# Tuning a nanobody against a YokE-like PH domain protein

Our target was a YokE-like PH domain-containing protein from Bacillaceae: MELERHQYVKFRREMDPINLEQKHIEDVCYVSLYEDKIVTEEQEYKIHQVFDLSYRMLSEEYGFFYLHTSKGVMTLNVKDEPIEFIKKFREVEQK

We began with this nanobody, whose residues I'll number sequentially along the chain: QVQLQESGGGLVQAGGSLRLSCAASGNTFSTKTFGWYRQAPGKEREFVAAIDTDGDTNYADSVKGRFTISRDNAKNTVYLQMNSLKPEDTAVYYCASRGKIYWGQGTQVTVSS

This is the structural model for those sequences.
Amino acid sequence: MELERHQYVKFRREMDPINLEQKHIEDVCYVSLYEDKIVTEEQEYKIHQVFDLSYRMLSEEYGFFYLHTSKGVMTLNVKDEPIEFIKKFREVEQK
Amino acid sequence: QVQLQESGGGLVQAGGSLRLSCAASGNTFSTKTFGWYRQAPGKEREFVAAIDTDGDTNYADSVKGRFTISRDNAKNTVYLQMNSLKPEDTAVYYCASRGKIYWGQGTQVTVSS
Repeated sequence: MELERHQYVKFRREMDPINLEQKHIEDVCYVSLYEDKIVTEEQEYKIHQVFDLSYRMLSEEYGFFYLHTSKGVMTLNVKDEPIEFIKKFREVEQK
Repeated sequence: QVQLQESGGGLVQAGGSLRLSCAASGNTFSTKTFGWYRQAPGKEREFVAAIDTDGDTNYADSVKGRFTISRDNAKNTVYLQMNSLKPEDTAVYYCASRGKIYWGQGTQVTVSS
């Protein structure tokens, strides 16, 4: 059962062959919280492998969401504060 | 609940070594993943190393080859052996585990040039 999700974006560049200009494209993705795991498009983490979550907003519509894991810090580009995701994460207990 | 207590920090010259310890109390130690993070003044906490329940380890690129994480399940203790220390390693080092909380209180490591 998915307990919570939060939107993040991935950036990529494409060349516009007509105008010979680079385009910046945002692909919409989700990070999902379950009782036993956190799932991104790139990686799945068992819940005990995720020590903490934090974030830093650079503007009202752009920031970083950090997953502090046993495999390193996973950084997600977010458009708003992941407050409800973090709140739900802290309610999940490891036994 | 798990409580973590770091120790072993101090002042050391560049090129020197320190071993940090993280004593864990409370819940079962052997079923938990542990990590070390560090935080320099004015910076975000950054990952240093982690050790999983199977003994598998992971390291930040900046410390790979210099630092070694290990665990002693009989003593409920996680270690961070830090060799070839650099001034850039100066920070408060935190032990981490997944529980209701927890980061430890931290131990200061200062590396002078």

Let me show you around the site. The target offered I47, H48, Q49 and F89 from helices; F51, D52, R56, Y66, H68, T69 and V73 from strands; and V50, S70, K71, G72, V92 and Q94 from loops.

Every structure and every effect on binding here came from computer prediction, with nothing measured at the bench. A script chose the swaps, all of them in the nanobody, and each mutant was built on and compared with the best design so far, which I'll call the parent.

## D52E

The computed assessment of D52E placed it above its parent, the starting design. With aspartate at this CDR2 position, the nanobody had no reliable placement on the target. With glutamate it settled into a pose, and E52 hydrogen-bonded to target Q49 and S70. The charge was unchanged, so the extra methylene probably gave the carboxylate the reach it needed. This mutant became the parent.

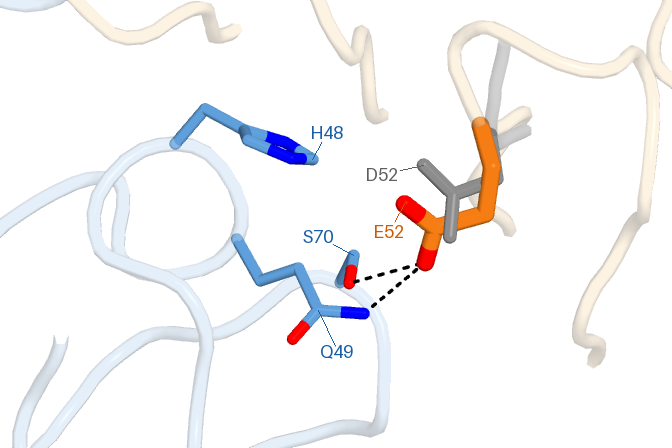
Binder swap D52E beside target H48, Q49 and S70, with the old side chain gray, the new one orange and target residues blue, as in all the close-ups. These views use one predicted model apiece and draw its polar contacts as dashes; the text counts only contacts that most of the models share.

## R98F

Relative to the parent, R98F seemed to strongly disfavor complex formation in the prediction. R98, in CDR3, had hydrogen-bonded to the backbone of target I47, F89 and V92 while resting against I47, H48, F89 and Q94. With phenylalanine, the model lost track of where the nanobody belonged. An aromatic ring might suit those hydrophobic neighbors, but it cannot donate hydrogen bonds to backbone carbonyls, which plausibly mattered. We kept the parent.

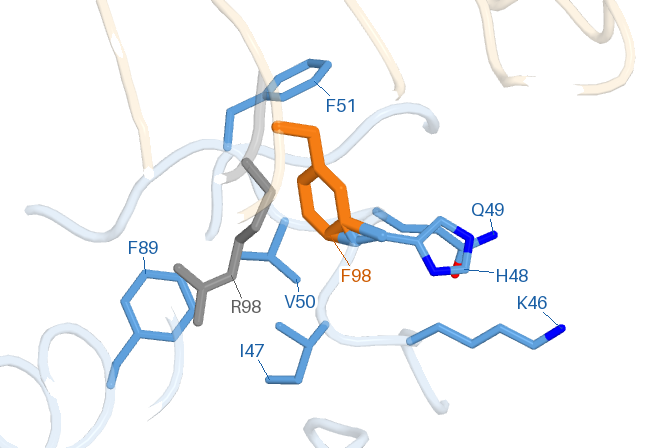
Binder swap R98F among target residues including I47, H48, F51 and F89.

## A96F+R98Q

Together, A96F+R98Q made the nanobody a far worse predicted binder, with no trustworthy pose. A96, in CDR3, had nestled against target F51, where a phenylalanine may have been too large. Glutamine at 98 could still donate hydrogen bonds, but lacked arginine's length and charge. Either swap could have been responsible, and neither was carried forward.

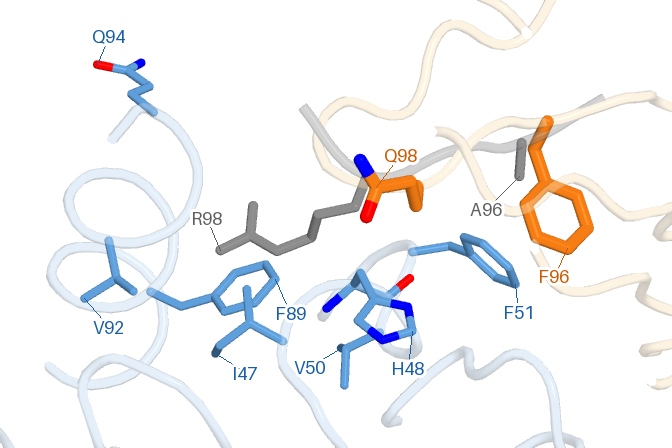
Binder swaps A96F+R98Q near target I47, H48, F51, F89, V92 and Q94.

## A96G

Swapped into the parent, A96G severely impaired modelled binding. Notice how little changed: one methyl group, the one that had touched target F51. Yet the complex no longer had a well-defined arrangement. Glycine probably both left a gap beside the ring and loosened the base of CDR3. The alanine stayed.

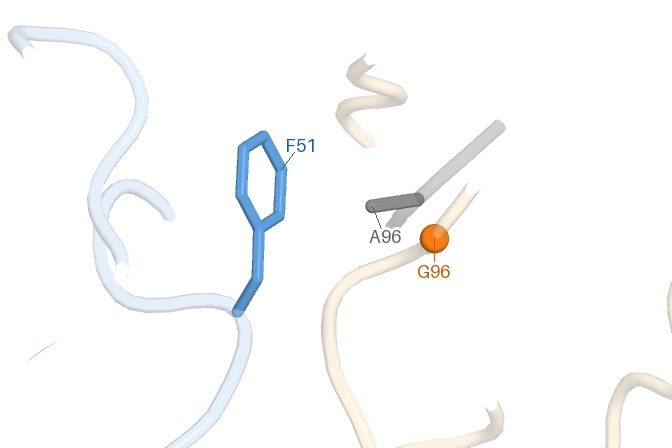
Binder swap A96G next to target F51.

## G35F

G35F weakened predicted binding. G35, in CDR1, had only grazed target F51, and the mutant could not be placed with confidence. You might have hoped for two rings stacking, but a glycine this close to the target may mark a spot with little room for a side chain. The parent stood.

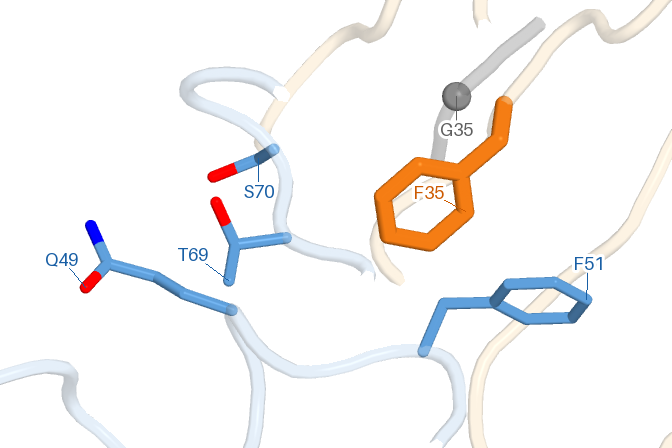
Binder swap G35F with target Q49, F51, T69 and S70.

## R98K

For the R98K mutant, predicted affinity fell steeply. Lysine preserved the positive charge, yet the pose dissolved, along with arginine's bonds to the backbone of target I47, F89 and V92. Charge alone was apparently not enough. Arginine's flat guanidinium group can donate hydrogen bonds over a wider span than lysine's single amine, and offers a broader face for packing. We stayed with arginine.

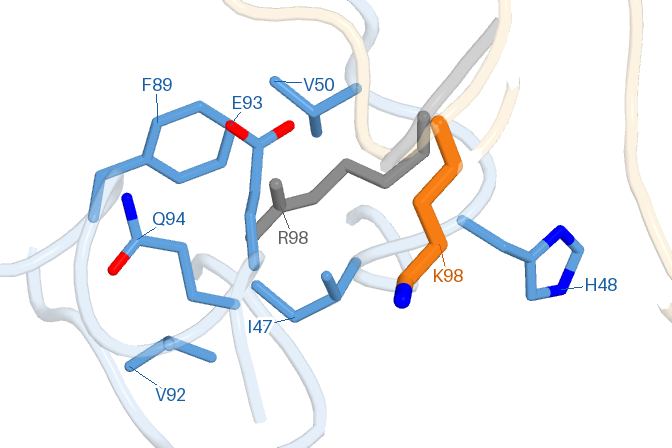
Binder swap R98K near target I47, H48, F89, V92 and Q94.

## T33Q

The calculations put T33Q far below the parent. T33, in CDR1, had done two jobs, hydrogen-bonding to target H48 and leaning on target F51. Glutamine is also polar, but no convincing pose emerged. Its amide sits farther from the backbone than threonine's hydroxyl, so it may have overshot a partner that was close at hand. It was set aside.

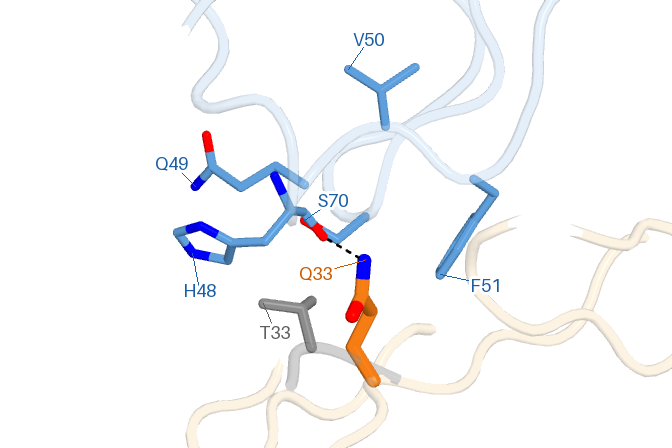
Binder swap T33Q beside target H48, Q49, F51 and S70.

## T31I

Compared with the parent, T31I appeared much less likely to form the modelled complex. T31, in CDR1, had merely brushed target Q94, yet isoleucine left the nanobody without a settled position. So faint a contact does not explain so large an effect. Perhaps the threonine helped shape its own loop. The parent was unchanged.

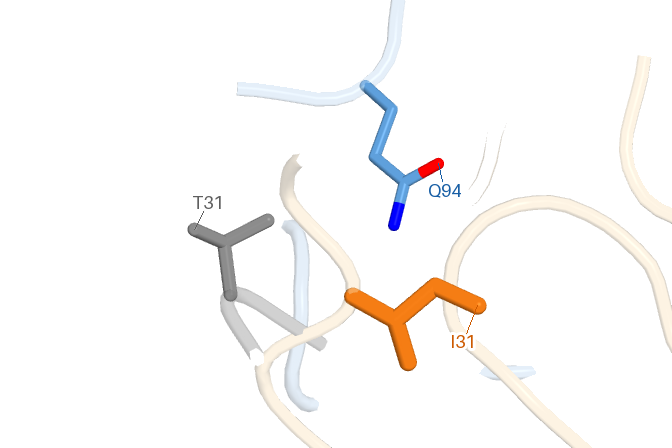
Binder swap T31I and target Q94.

## E52S

With E52S, the nanobody was expected to bind far worse. The glutamate had bridged target Q49 and S70, and with serine the pose became uncertain again. Serine can form hydrogen bonds, but like the original aspartate it is shorter than glutamate. Both results fitted the idea that this position needed reach, though the lost charge may have counted too. E52 was retained.

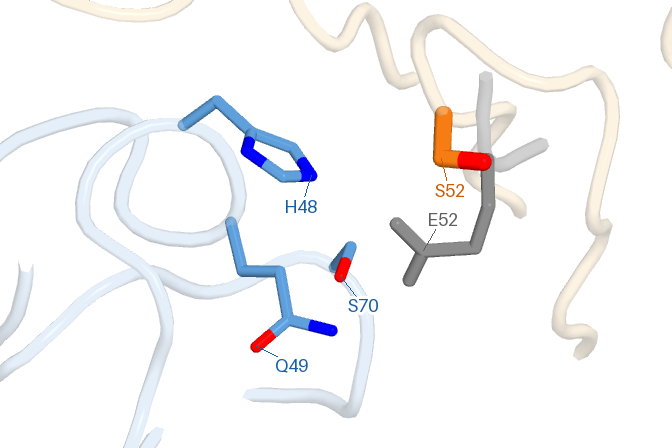
Binder swap E52S facing target H48, Q49 and S70.

## T33K

Introducing T33K sharply undermined computed binding. Threonine's hydrogen bond to target H48 and its contact with F51 gave way to no dependable pose at all. Lysine, like glutamine, was probably too long for this close approach, and it added a charge that could be costly to bury. We kept the parent.

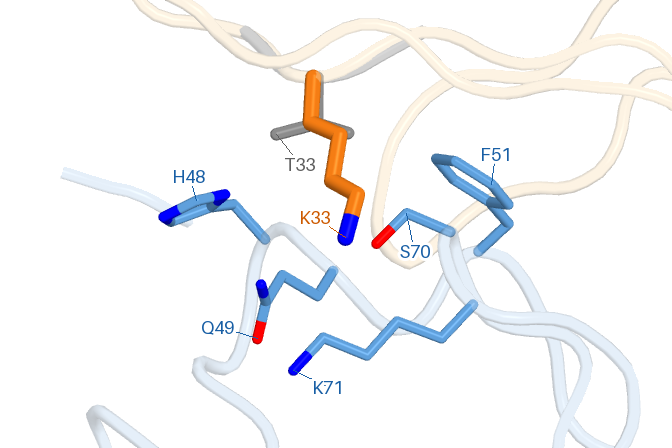
Binder swap T33K, laid onto the parent's pose, with target H48, Q49, F51, S70 and K71.

## F34W

F34W reduced the predicted strength of binding, although the pose survived. Old and new side chains at this CDR1 position both made only glancing contact with target F51. The difference appeared elsewhere: the binder's framework W103 stopped packing against target H68. Position 34 typically points into a nanobody's core, so the larger ring may have nudged the binding face from within. The swap was dropped.

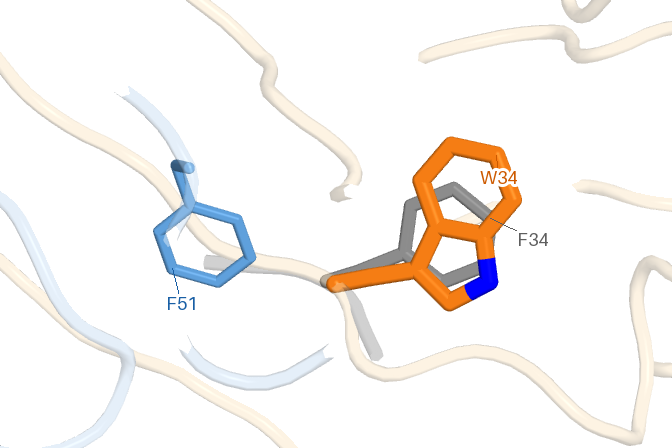
Binder swap F34W near target F51.

## R98P

Modelled affinity dropped for R98P, though less steeply than for the earlier swaps at this position. Proline kept a pose and packed against target H48 and F51, while arginine's backbone hydrogen bonds disappeared. Binder T33 also moved its hydrogen bond from the side chain of target H48 to that residue's backbone. Proline's rigidity may have steadied CDR3, but its new packing apparently could not repay what arginine had supplied. R98 remained.

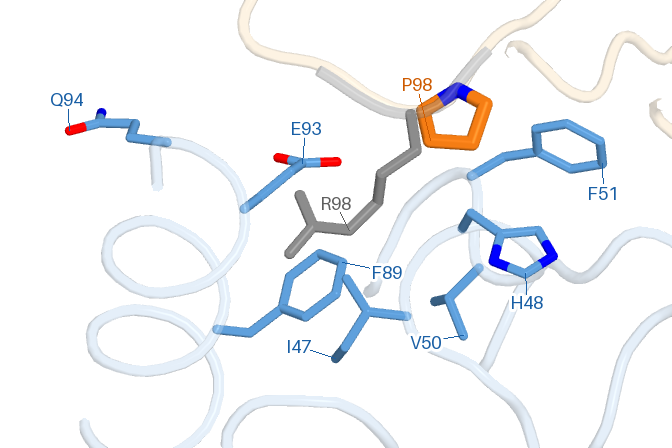
Binder swap R98P among target I47, H48, F51, F89 and Q94.

## Y102V

Evaluated against the target, Y102V came out ahead of the parent in predicted binding. The tyrosine, in CDR3, had made no consistent contact. Valine packed against target F51 and the target's D52. So here a smaller residue touched more, perhaps because a compact, branched side chain could tuck against the strand where the long ring could not. This mutant became the new parent.

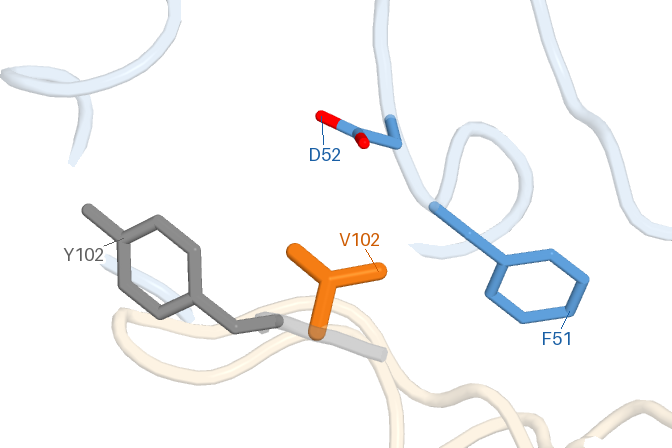
Binder swap Y102V against target F51 and D52.

## T33S+S97R

Set beside that parent, T33S+S97R seemed to work heavily against the computed complex. T33 had engaged target H48 and F51, and S97, in CDR3, had lightly touched F51. The mutant had no clear pose. Serine preserved the hydroxyl at 33, whereas arginine brought bulk and charge close to an aromatic ring. That made S97R the likelier suspect, but this mutant could not separate the two. We left the pair behind.

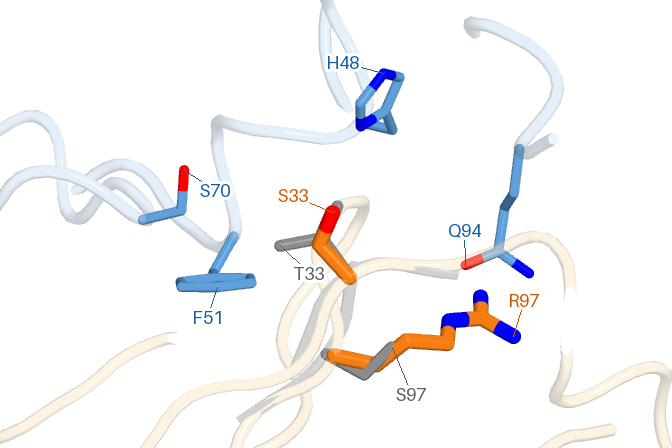
Binder swaps T33S+S97R, laid onto the parent's pose, with target H48, F51, S70 and Q94.

## T33D+E52D

The pair T33D+E52D left the nanobody much poorer at binding in the prediction. No reliable pose remained to support the bonds from binder position 33 to target H48, or from binder position 52 to target Q49 and S70. Restoring the starting design's short aspartate at 52 might have been enough, and a new negative charge beside target F51 may have added to the cost. The parent stayed as it was.

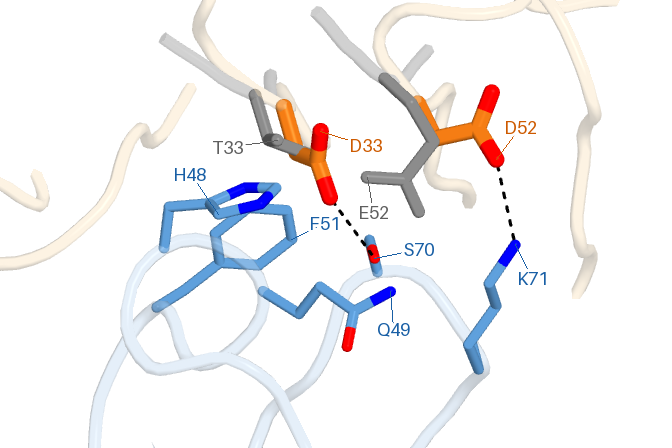
Binder swaps T33D+E52D near target H48, Q49, F51, S70 and K71.

## T33S+F34V

Placed in the parent, T33S+F34V boosted predicted binding. S33 kept threonine's hydrogen bond to target H48 and its packing on F51, while V34, like the phenylalanine, just skimmed F51. The contacts therefore did not explain the gain. Smaller side chains may have let CDR1 settle more comfortably, but neither swap could take the credit alone. Serine's tolerance here also deepened the suspicion of S97R in the earlier pair. Both swaps were carried forward.

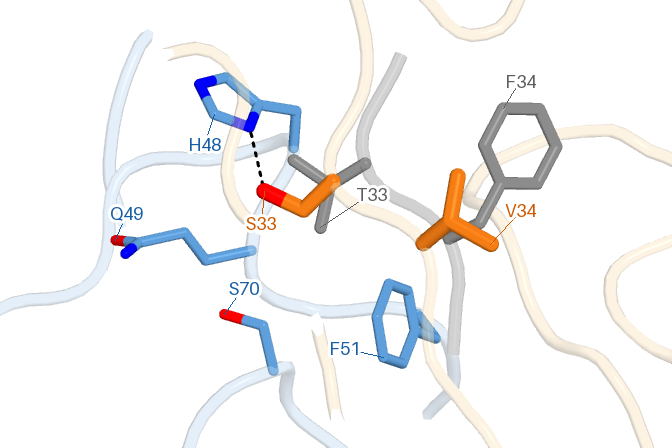
Binder swaps T33S+F34V beside target H48, Q49, F51 and S70.

## The resulting design

The best design overall carried T33S+F34V+D52E+Y102V: QVQLQESGGGLVQAGGSLRLSCAASGNTFSTKSVGWYRQAPGKEREFVAAIETDGDTNYADSVKGRFTISRDNAKNTVYLQMNSLKPEDTAVYYCASRGKIVWGQGTQVTVSS

Its predicted binding was far better than that of the start, although confidence in the interface was only moderate. R98 still packed against target I47, H48 and F89, but of its backbone hydrogen bonds only the one to F89 remained.

Unchanged residues contributed much of the rest. In the binder's framework, Y37 packed against target F51, H68 and V73 and hydrogen-bonded to the backbone of T69 and G72. Binder F47 covered target S70, K71 and G72, binder E44 formed a salt bridge with target R56, and binder W103 hydrogen-bonded to target D52 while packing on it and H68. From CDR2, A50 touched target S70, and N58 hydrogen-bonded to its backbone.

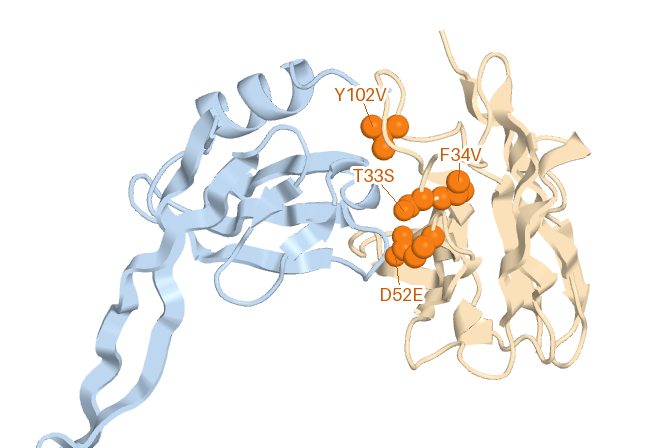
The whole final complex, with the target pale blue, the binder pale orange and side chains that differ from the start shown as orange spheres.

## What this target wants from a binder

The predictions favored two long polar anchors on the binder: glutamate at 52, reaching target Q49 and S70, and arginine at 98, bonding to the target backbone at F89. Even their close relatives, aspartate and lysine, fared worse.

Around target F51, they favored compact side chains: a small hydroxyl at 33 that also reached target H48, glycine at 35, alanine at 96 and valine at 102. Valine at 34 did well alongside serine at 33. Framework Y37, E44, F47 and W103 supplied aromatic packing and polar contacts in the model, though none was varied.

What should you avoid? The predictions disfavored shortening either anchor, long side chains at 33, extra bulk at 34 or 35, isoleucine at 31 and, with less certainty, large residues at 96 or 97. Trimming had its limit too, since the modelled complex depended on keeping alanine rather than glycine at 96.